User: The target is a predicted flavin-nucleotide-binding protein from Blastocatellia, and the sequence may be only one domain of it. The binder is an 82-residue minibinder.
Target sequence: MIVPLSDEEARELLRRNKLARLGCITDKWPYVVPVNYIYDDGAVYLHSLPGMKINALRARPEACLQVDEIEDDRRWRSVIAFGHYEEIKDSRRSFYLNELLRHFPWLTPVESRIAFDAEPVPVIIFRIRIEELTGLKEE
Starting binder sequence: GEEQVKKALQIFLNVLDDLFENHPEEVKKMKEEAEFQYYVRSIRVFLQALVKDAGLDGVTKEDFDELMEEFVKLLRERVAAQ

Computed backbone of the complex, before any changes:
């Protein structure tokens, strides 16, 4: 039977997981990519290099982030967090850079192909403050 | 100067320690040379960001590259010792 998650169950699912699907609005297609995140006090925090998702989010900050846990076709749980992209450029940046690096000291395969020649490649720290959280489970 | 390079070295050593403490599965993958190079490339980007964010403007590109060479040497030694 498919039933809603409680708010507590939904937040705990976000807290205990590290991998999500980030949904971005683009000019032509919905854009969905795998991302790592940390959950902290009603927001999810991420690192990224410049690229398509960052360009999309800077143009249209409306985003969603989906997380699930799946045992099989009839036993699973899923949450979707909705909110807006916000780059962290203030004094909090160092804290979240260190926290994100502690959890995810790697780049995606796409990011790893960016040239690192003469200048530091910018690392973008951003969050999605959760404005709406929905969840479902089947057990 | 020399004091800033010491602070940068501490950042490098903290990242090295963290990899082995918190990322044992990634460390295991680093025994393969292709994976090792992938992780080194990724970590270089983050070490550059960490040094910059720490305000260590006295760390030159030459200093950073020397620290990075030592980091790679230490990483390779510790991966091999696993």
């Amino acid at each position: 039977m498919i039933v809603p998650l409680s708010d507590e169950e939904a937040r705990e699912l976000l807290r205990r997981n590290k991998l999500a699907r980030l949904g971005c609005i683009t000019d032509k297609w919905p854009y969905v990519v795998p991302v790592n995140y940390i959950y902290d006090d009603g927001a999810v925090y991420l690192h990224s290099l410049p690229g398509m998702k960052i360009n999309a989010l800077r143009a249209r900050p409306e985003a969603c982030l989906q997380v699930d846990e799946i045992e099989d076709d009839r036993r699973w749980r899923s949450v979707i967090a909705f909110g807006h992209y916000e780059e962290i450029k203030d004094s909090r940046r160092s804290f979240y850079l260190n926290e994100l690096l502690r959890h995810f000291p790697w780049l995606t395969p796409v990011e790893s192909r960016i040239a690192f020649d003469a200048e530091p490649v910018p690392v973008i720290i951003f969050r999605i403050r959760i404005e709406e959280l929905t969840g479902l489970k089947e057990e | 100067g020399e004091e800033q390079v010491k602070k940068a070295l501490q950042i490098f050593l903290n990242v090295l320690d963290d990899l082995f403490e918190n990322h044992p599965e990634e460390v295991k993958k680093m025994k393969e040379e292709a994976e090792f190079q992938y992780y080194v490339r990724s970590i270089r980007v983050f070490l550059q960001a960490l040094v910059k964010d720490a305000g260590l403007d006295g760390v030159t590109k030459e200093d950073f590259d020397e620290l990075m060479e030592e980091f790679v040497k230490l990483l390779r030694e510790r991966v091999a010792a696993q």
Which part of the target does the binder sit on?

Model: It is modelled on a largely greasy patch. Target helices supply Leu97, Leu101 and Phe116, and the loops add Pro105, Trp106, Leu107 and Val123. Around these lie Arg93, Arg102 and the polar Ser112. The binder's helix 3 covers most of the patch, with help from helices 1 and 2. The structures and the binding outcomes here all come from a prediction model; none is a laboratory measurement.

User: Start with Lys6, on the binder's helix 1. Would K6A strengthen how the binder grips the target?

Model: No, predicted binding stays roughly where it was. Lys6 has no steady contact with the target, and neither does Ala6. Removing a charge this far from the interface probably costs little. The working design keeps Lys6.

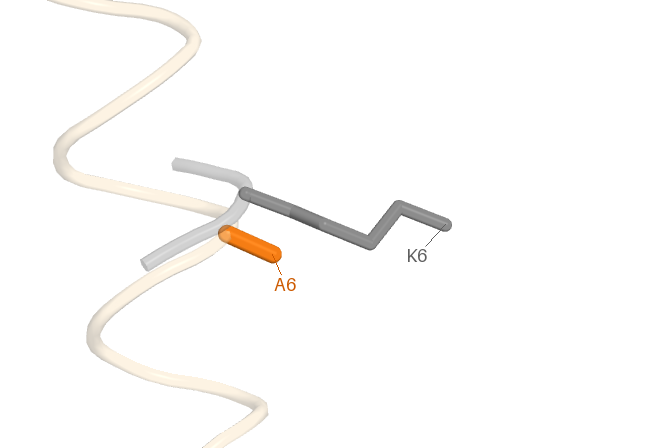
K6A, with the old side chain gray and the new one orange; no target residue (blue) is close enough to be drawn. Throughout, dashed lines are the polar contacts of just the one model drawn; the text counts only contacts that most of the models share.

User: Ala49 is on helix 3. If I introduce A49L, does binding go down?

Model: Yes, it drops a long way in the prediction. Ala49 rests against the target's Val123, and the model can't settle where Leu49 would go. The likely problem is size: leucine is much bulkier than alanine. Ala49 stays.

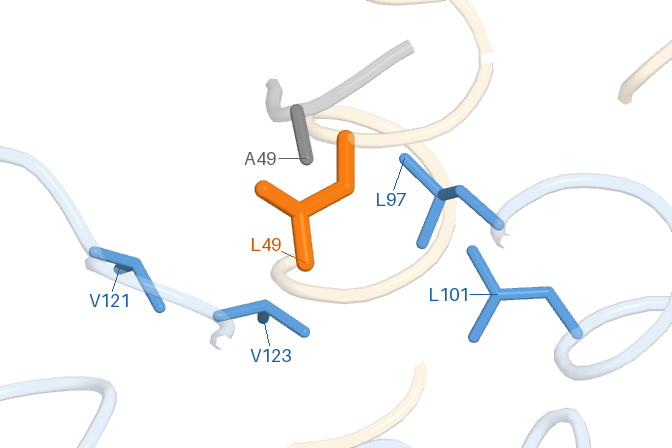
A49L beside the target's Leu97, Leu101, Val121 and Val123.

User: Is the F46P variant, also on helix 3, worse at binding than the working design?

Model: Yes, far worse, by prediction. Phe46 touches six target residues: His47, Leu101, Pro105, Trp106, Leu107 and Val123. Pro46 has no reliable placement. Proline lacks the aromatic ring and tends to disturb a helix, so either effect could contribute. Phe46 stays.

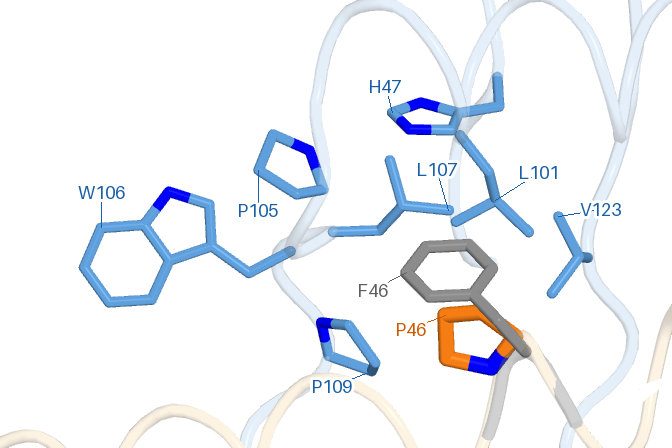
F46P near the target's His47, Leu101, Pro105, Trp106, Leu107, Pro109 and Val123.

User: What happens to binding if we go with L50G, one residue past Ala49?

Model: It gets weaker in the prediction, by a clear margin. Leu50 lies against the target's Leu97 and Leu101. Glycine has no side chain to fill that space, which probably explains the loss, though the model is unsure of the new arrangement. Leu50 stays.

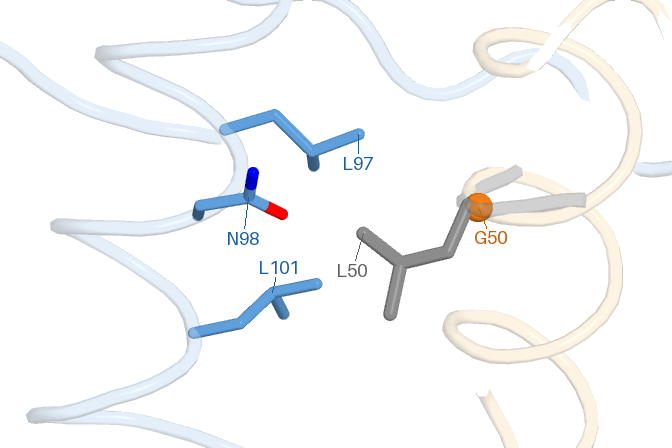
L50G near the target's Leu97, Asn98 and Leu101.

User: Glu35 is near the start of helix 3. Would E35A strengthen the grip?

Model: Yes, the predicted binding is better. Yet neither Glu35 nor Ala35 has a steady contact with the target, so the contacts don't explain the gain. E35A is carried forward as part of the working design.

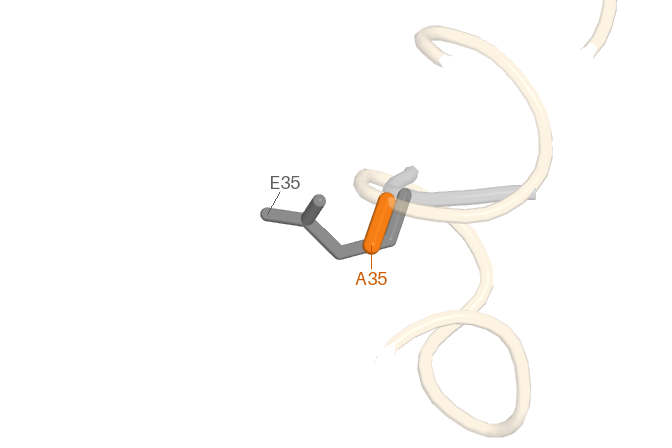
E35A, with no target residue close enough to be drawn.

User: With E35A in place, turn to Ser42 on helix 3. If I introduce S42Q, does binding go down?

Model: Yes, the predicted drop is large. Ser42 sits against the target's Trp106 and Leu107, and its side chain hydrogen-bonds to the backbone of Leu107. Glutamine is also polar, but longer, and the model finds no dependable position for it. Lack of room is a reasonable inference. Ser42 stays.

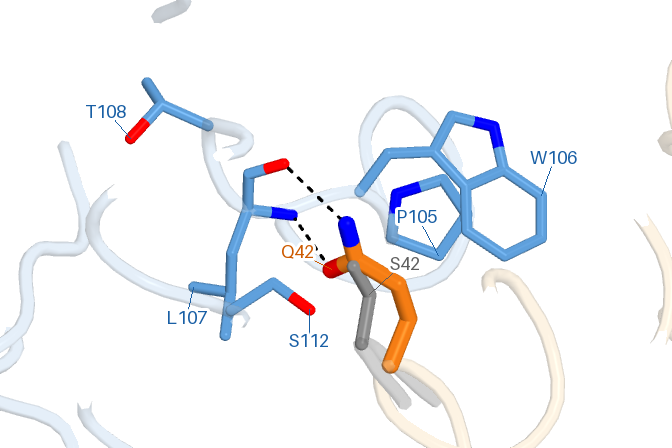
S42Q near the target's Pro105, Trp106, Leu107, Thr108 and Ser112.

User: Asn22 is at the end of helix 1. Is the N22Q variant worse at binding than the working design?

Model: No, the two are predicted to be comparable. Asn22 only grazes the target's Arg102, and Gln22 does the same. Both side chains are polar and uncharged, so a small effect is plausible at such a marginal contact. The working design keeps Asn22.

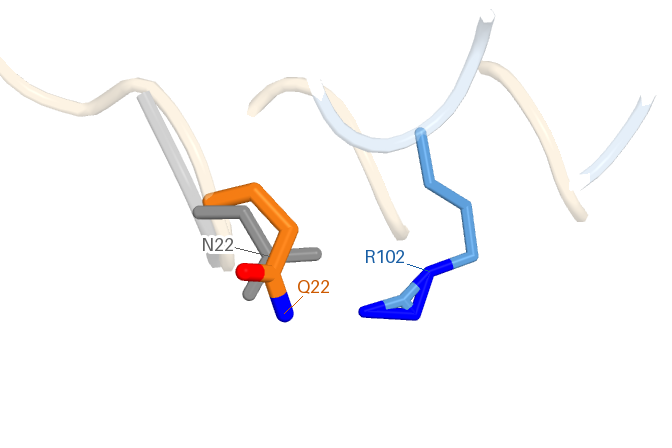
N22Q beside the target's Arg102.

User: Back to Phe46. What happens to binding if we go with F46Y, which keeps the ring and adds a hydroxyl?

Model: It becomes much weaker in the prediction. Phe46 has the same six target neighbors as before, mostly greasy, while Tyr46 can't be placed with confidence. The added hydroxyl is probably unwelcome in such surroundings. Phe46 stays.

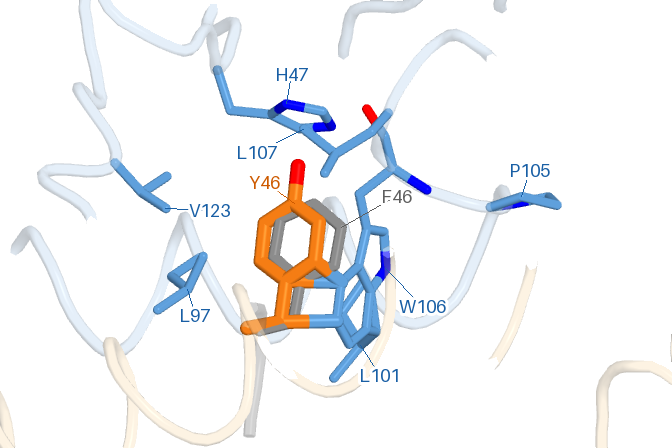
F46Y near the target's His47, Leu97, Leu101, Pro105, Trp106, Leu107 and Val123.

User: Phe71 is on helix 4. Would the same kind of swap there, F71Y, strengthen how the binder grips the target?

Model: Yes, predicted binding improves greatly. Residue 71 has no steady target contact before or after, so any effect is indirect. Elsewhere, the binder's Leu19 shifts from the target's Pro105 to Trp106, Tyr39 gains contact with Pro105, and Asp53 no longer touches Leu97. These modest shifts don't clearly account for so large a gain. The working design now carries E35A + F71Y.

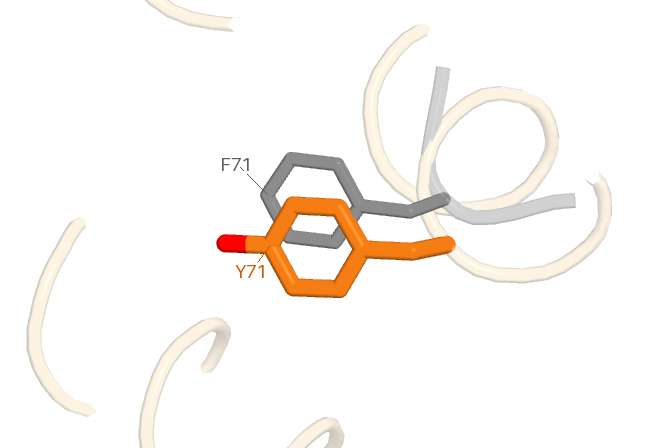
F71Y, with no target residue close enough to be drawn.

User: On that background, take Ala49 again. If I introduce A49S, does binding go down?

Model: Yes, it is predicted to drop plainly. Ala49 touches the target's Val123; Ser49 instead forms a side-chain hydrogen bond to Val123's backbone. Arg41 of the binder also gains contact with the target's Phe116. Those additions don't pay off in the prediction, perhaps because a polar group suits this greasy spot poorly. Ala49 stays.

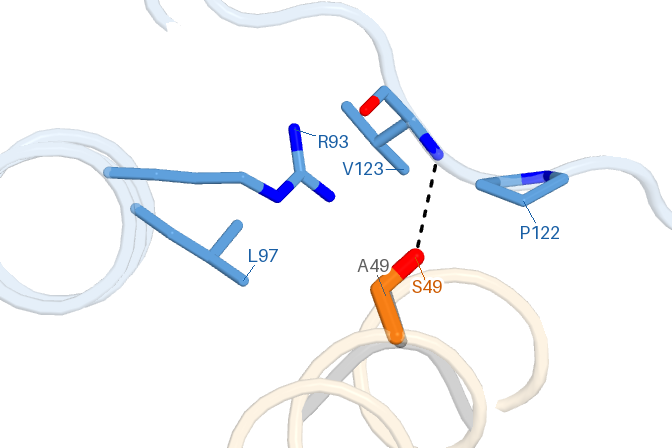
A49S near the target's Arg93, Leu97, Pro122 and Val123.

User: And Leu50 with a larger side chain: is the L50F variant worse at binding than the working design?

Model: Yes, it is predicted to be worse. Phe50 keeps Leu50's contacts with the target's Leu97 and Leu101 and adds Asn98, while the binder's Arg41 gains Phe116. The contact list therefore doesn't explain the loss. Phenylalanine's greater bulk may fit less well, but that is only an inference. Leu50 stays.

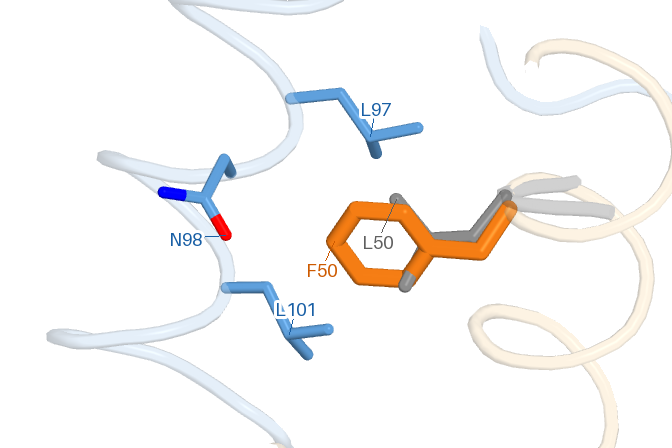
L50F near the target's Leu97, Asn98 and Leu101.

User: What happens to binding if we go with F46R, a charged side chain at that position?

Model: It gets far weaker in the prediction. Arg46 still touches the target's His47 and Leu101, and it hydrogen-bonds to His47 and to the backbone of Phe104. But it gives up Pro105, Trp106, Leu107 and Val123, and the binder's Asp18 loses its salt bridge with Arg102. Small gains by Tyr38 and Asp53 don't compensate. A charge probably replaces greasy contact poorly here. Phe46 stays.

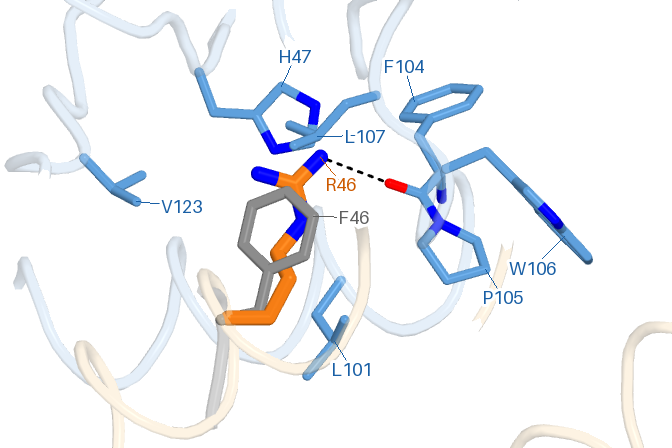
F46R near the target's His47, Leu101, Phe104, Pro105, Trp106, Leu107 and Val123.

User: Arg41 is on helix 3 too. Would R41F strengthen the grip?

Model: No, it weakens it greatly, according to the prediction. In the working design, Arg41 touches the target's Ser112 and hydrogen-bonds to it. Phe41 reaches more residues, namely Leu107, Ser112, Ala115 and Phe116, but can't make that side-chain hydrogen bond. Losing it may matter, though it hardly explains a drop this big. Arg41 stays.

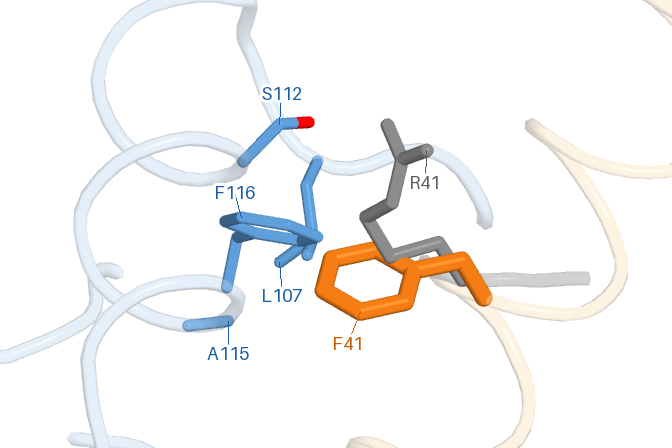
R41F near the target's Leu107, Ser112, Ala115 and Phe116.

User: Return to Ser42. If I introduce S42I, does binding go down?

Model: Yes, the predicted fall is large. Ile42 still touches the target's Trp106 and Leu107, but the hydrogen bond to Leu107's backbone is gone. Neighbors suffer too: the binder's Tyr38 loses its contact with Trp106 and its own bond to Leu107's backbone, and Tyr39 loses Pro105. A bulkier side chain without a hydroxyl seems a poor substitute. Ser42 stays.

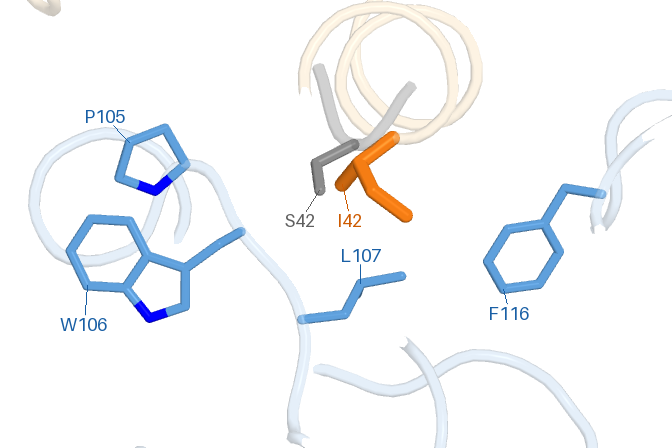
S42I near the target's Pro105, Trp106, Leu107 and Phe116.

User: Is the S42R variant worse at binding than the working design?

Model: Yes, much worse in the prediction. Serine's contacts with Trp106 and Leu107 give way to an arginine the model can't position reliably. Arginine is long and charged, so it probably doesn't fit where a small side chain did. Ser42 stays.

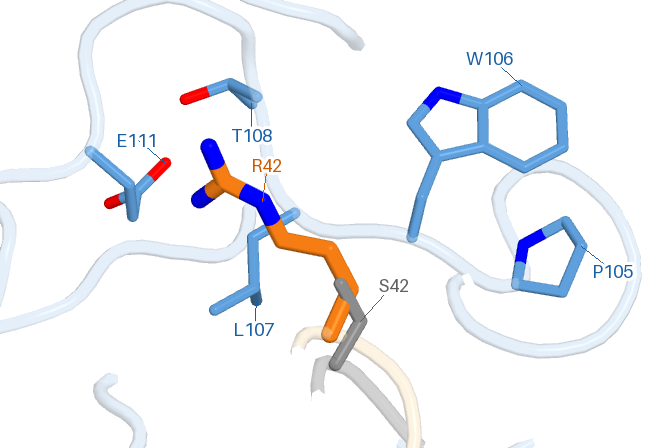
S42R near the target's Pro105, Trp106, Leu107, Thr108 and Glu111.

User: Val45 is on the same helix. What happens to binding if we go with V45L?

Model: It gets far weaker, by prediction. Val45 rests against the target's Leu107, whereas Leu45 has no trustworthy placement. Both are greasy, so the slightly larger size or different shape of leucine is the likelier cause. Val45 stays.

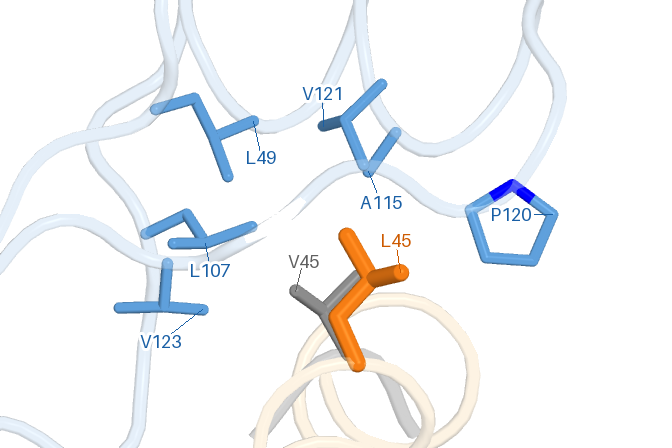
V45L near the target's Leu49, Leu107, Ala115, Pro120, Val121 and Val123.

User: Would S42L strengthen how the binder grips the target?

Model: No, it is predicted to weaken the grip severely. Leucine can't replace the serine side chain's hydrogen bond to Leu107's backbone, and it is bulkier. Either could be responsible, and the model is unsure where Leu42 sits. Ser42 stays.

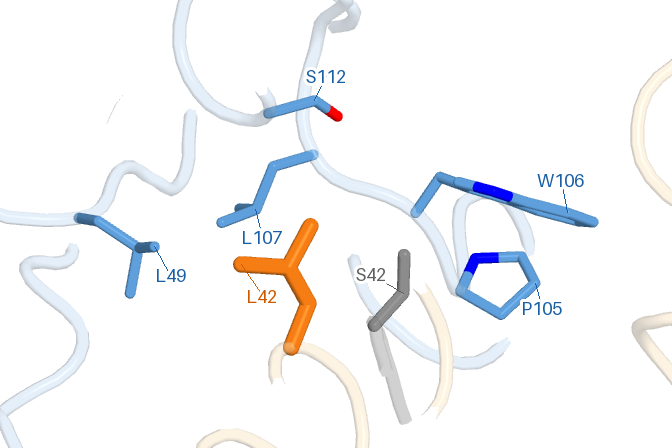
S42L near the target's Leu49, Pro105, Trp106, Leu107 and Ser112.

User: Where does that leave the working design?

Model: The overall best is the starting design with E35A + F71Y, predicted to bind far better than the start.
Final binder sequence: GEEQVKKALQIFLNVLDDLFENHPEEVKKMKEEAAFQYYVRSIRVFLQALVKDAGLDGVTKEDFDELMEEYVKLLRERVAAQ

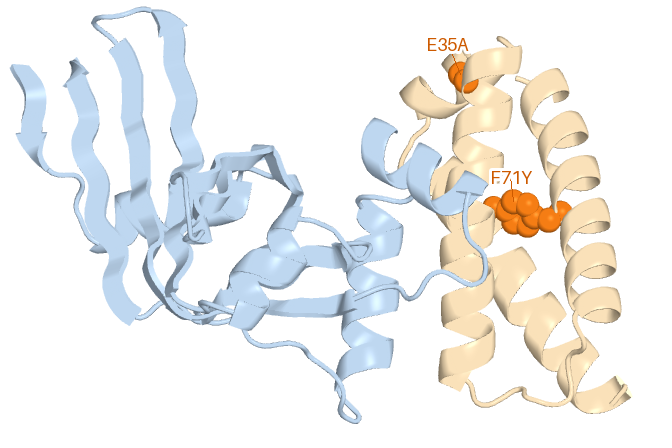
The whole final complex, with the target pale blue, the binder pale orange, and the side chains changed by E35A + F71Y as orange spheres.

User: So what does this target want from a binder?

Model: Above all, the predictions favor a closely fitted helix 3. Position 46 wants phenylalanine, set among Leu101, Pro105, Trp106, Leu107 and Val123; proline, tyrosine and arginine all fare far worse. Position 42 wants a small side chain with a hydroxyl, as serine beats glutamine, isoleucine, arginine and leucine.

Position 49 favors small, nonpolar alanine over serine or leucine. Position 50 favors leucine, with glycine and phenylalanine both worse. Valine at 45 and arginine at 41 look best kept, though each rests on a single comparison.

Around that core, the binder's Asp18 and Asp53 form modelled salt bridges with the target's Arg102 and Arg93. His23 and Tyr38 hydrogen-bond to the backbones of Arg102 and Leu107. Keeping them is sensible, but no trial swaps them directly.

What to avoid is extra bulk at 42, 45 or 49, and polar or charged groups at 46. More contacts don't guarantee a better prediction either, as R41F and L50F show. Away from the interface, K6A changes little, while E35A and then F71Y help for reasons the contacts leave open. Positions that never touch the target are therefore still worth testing.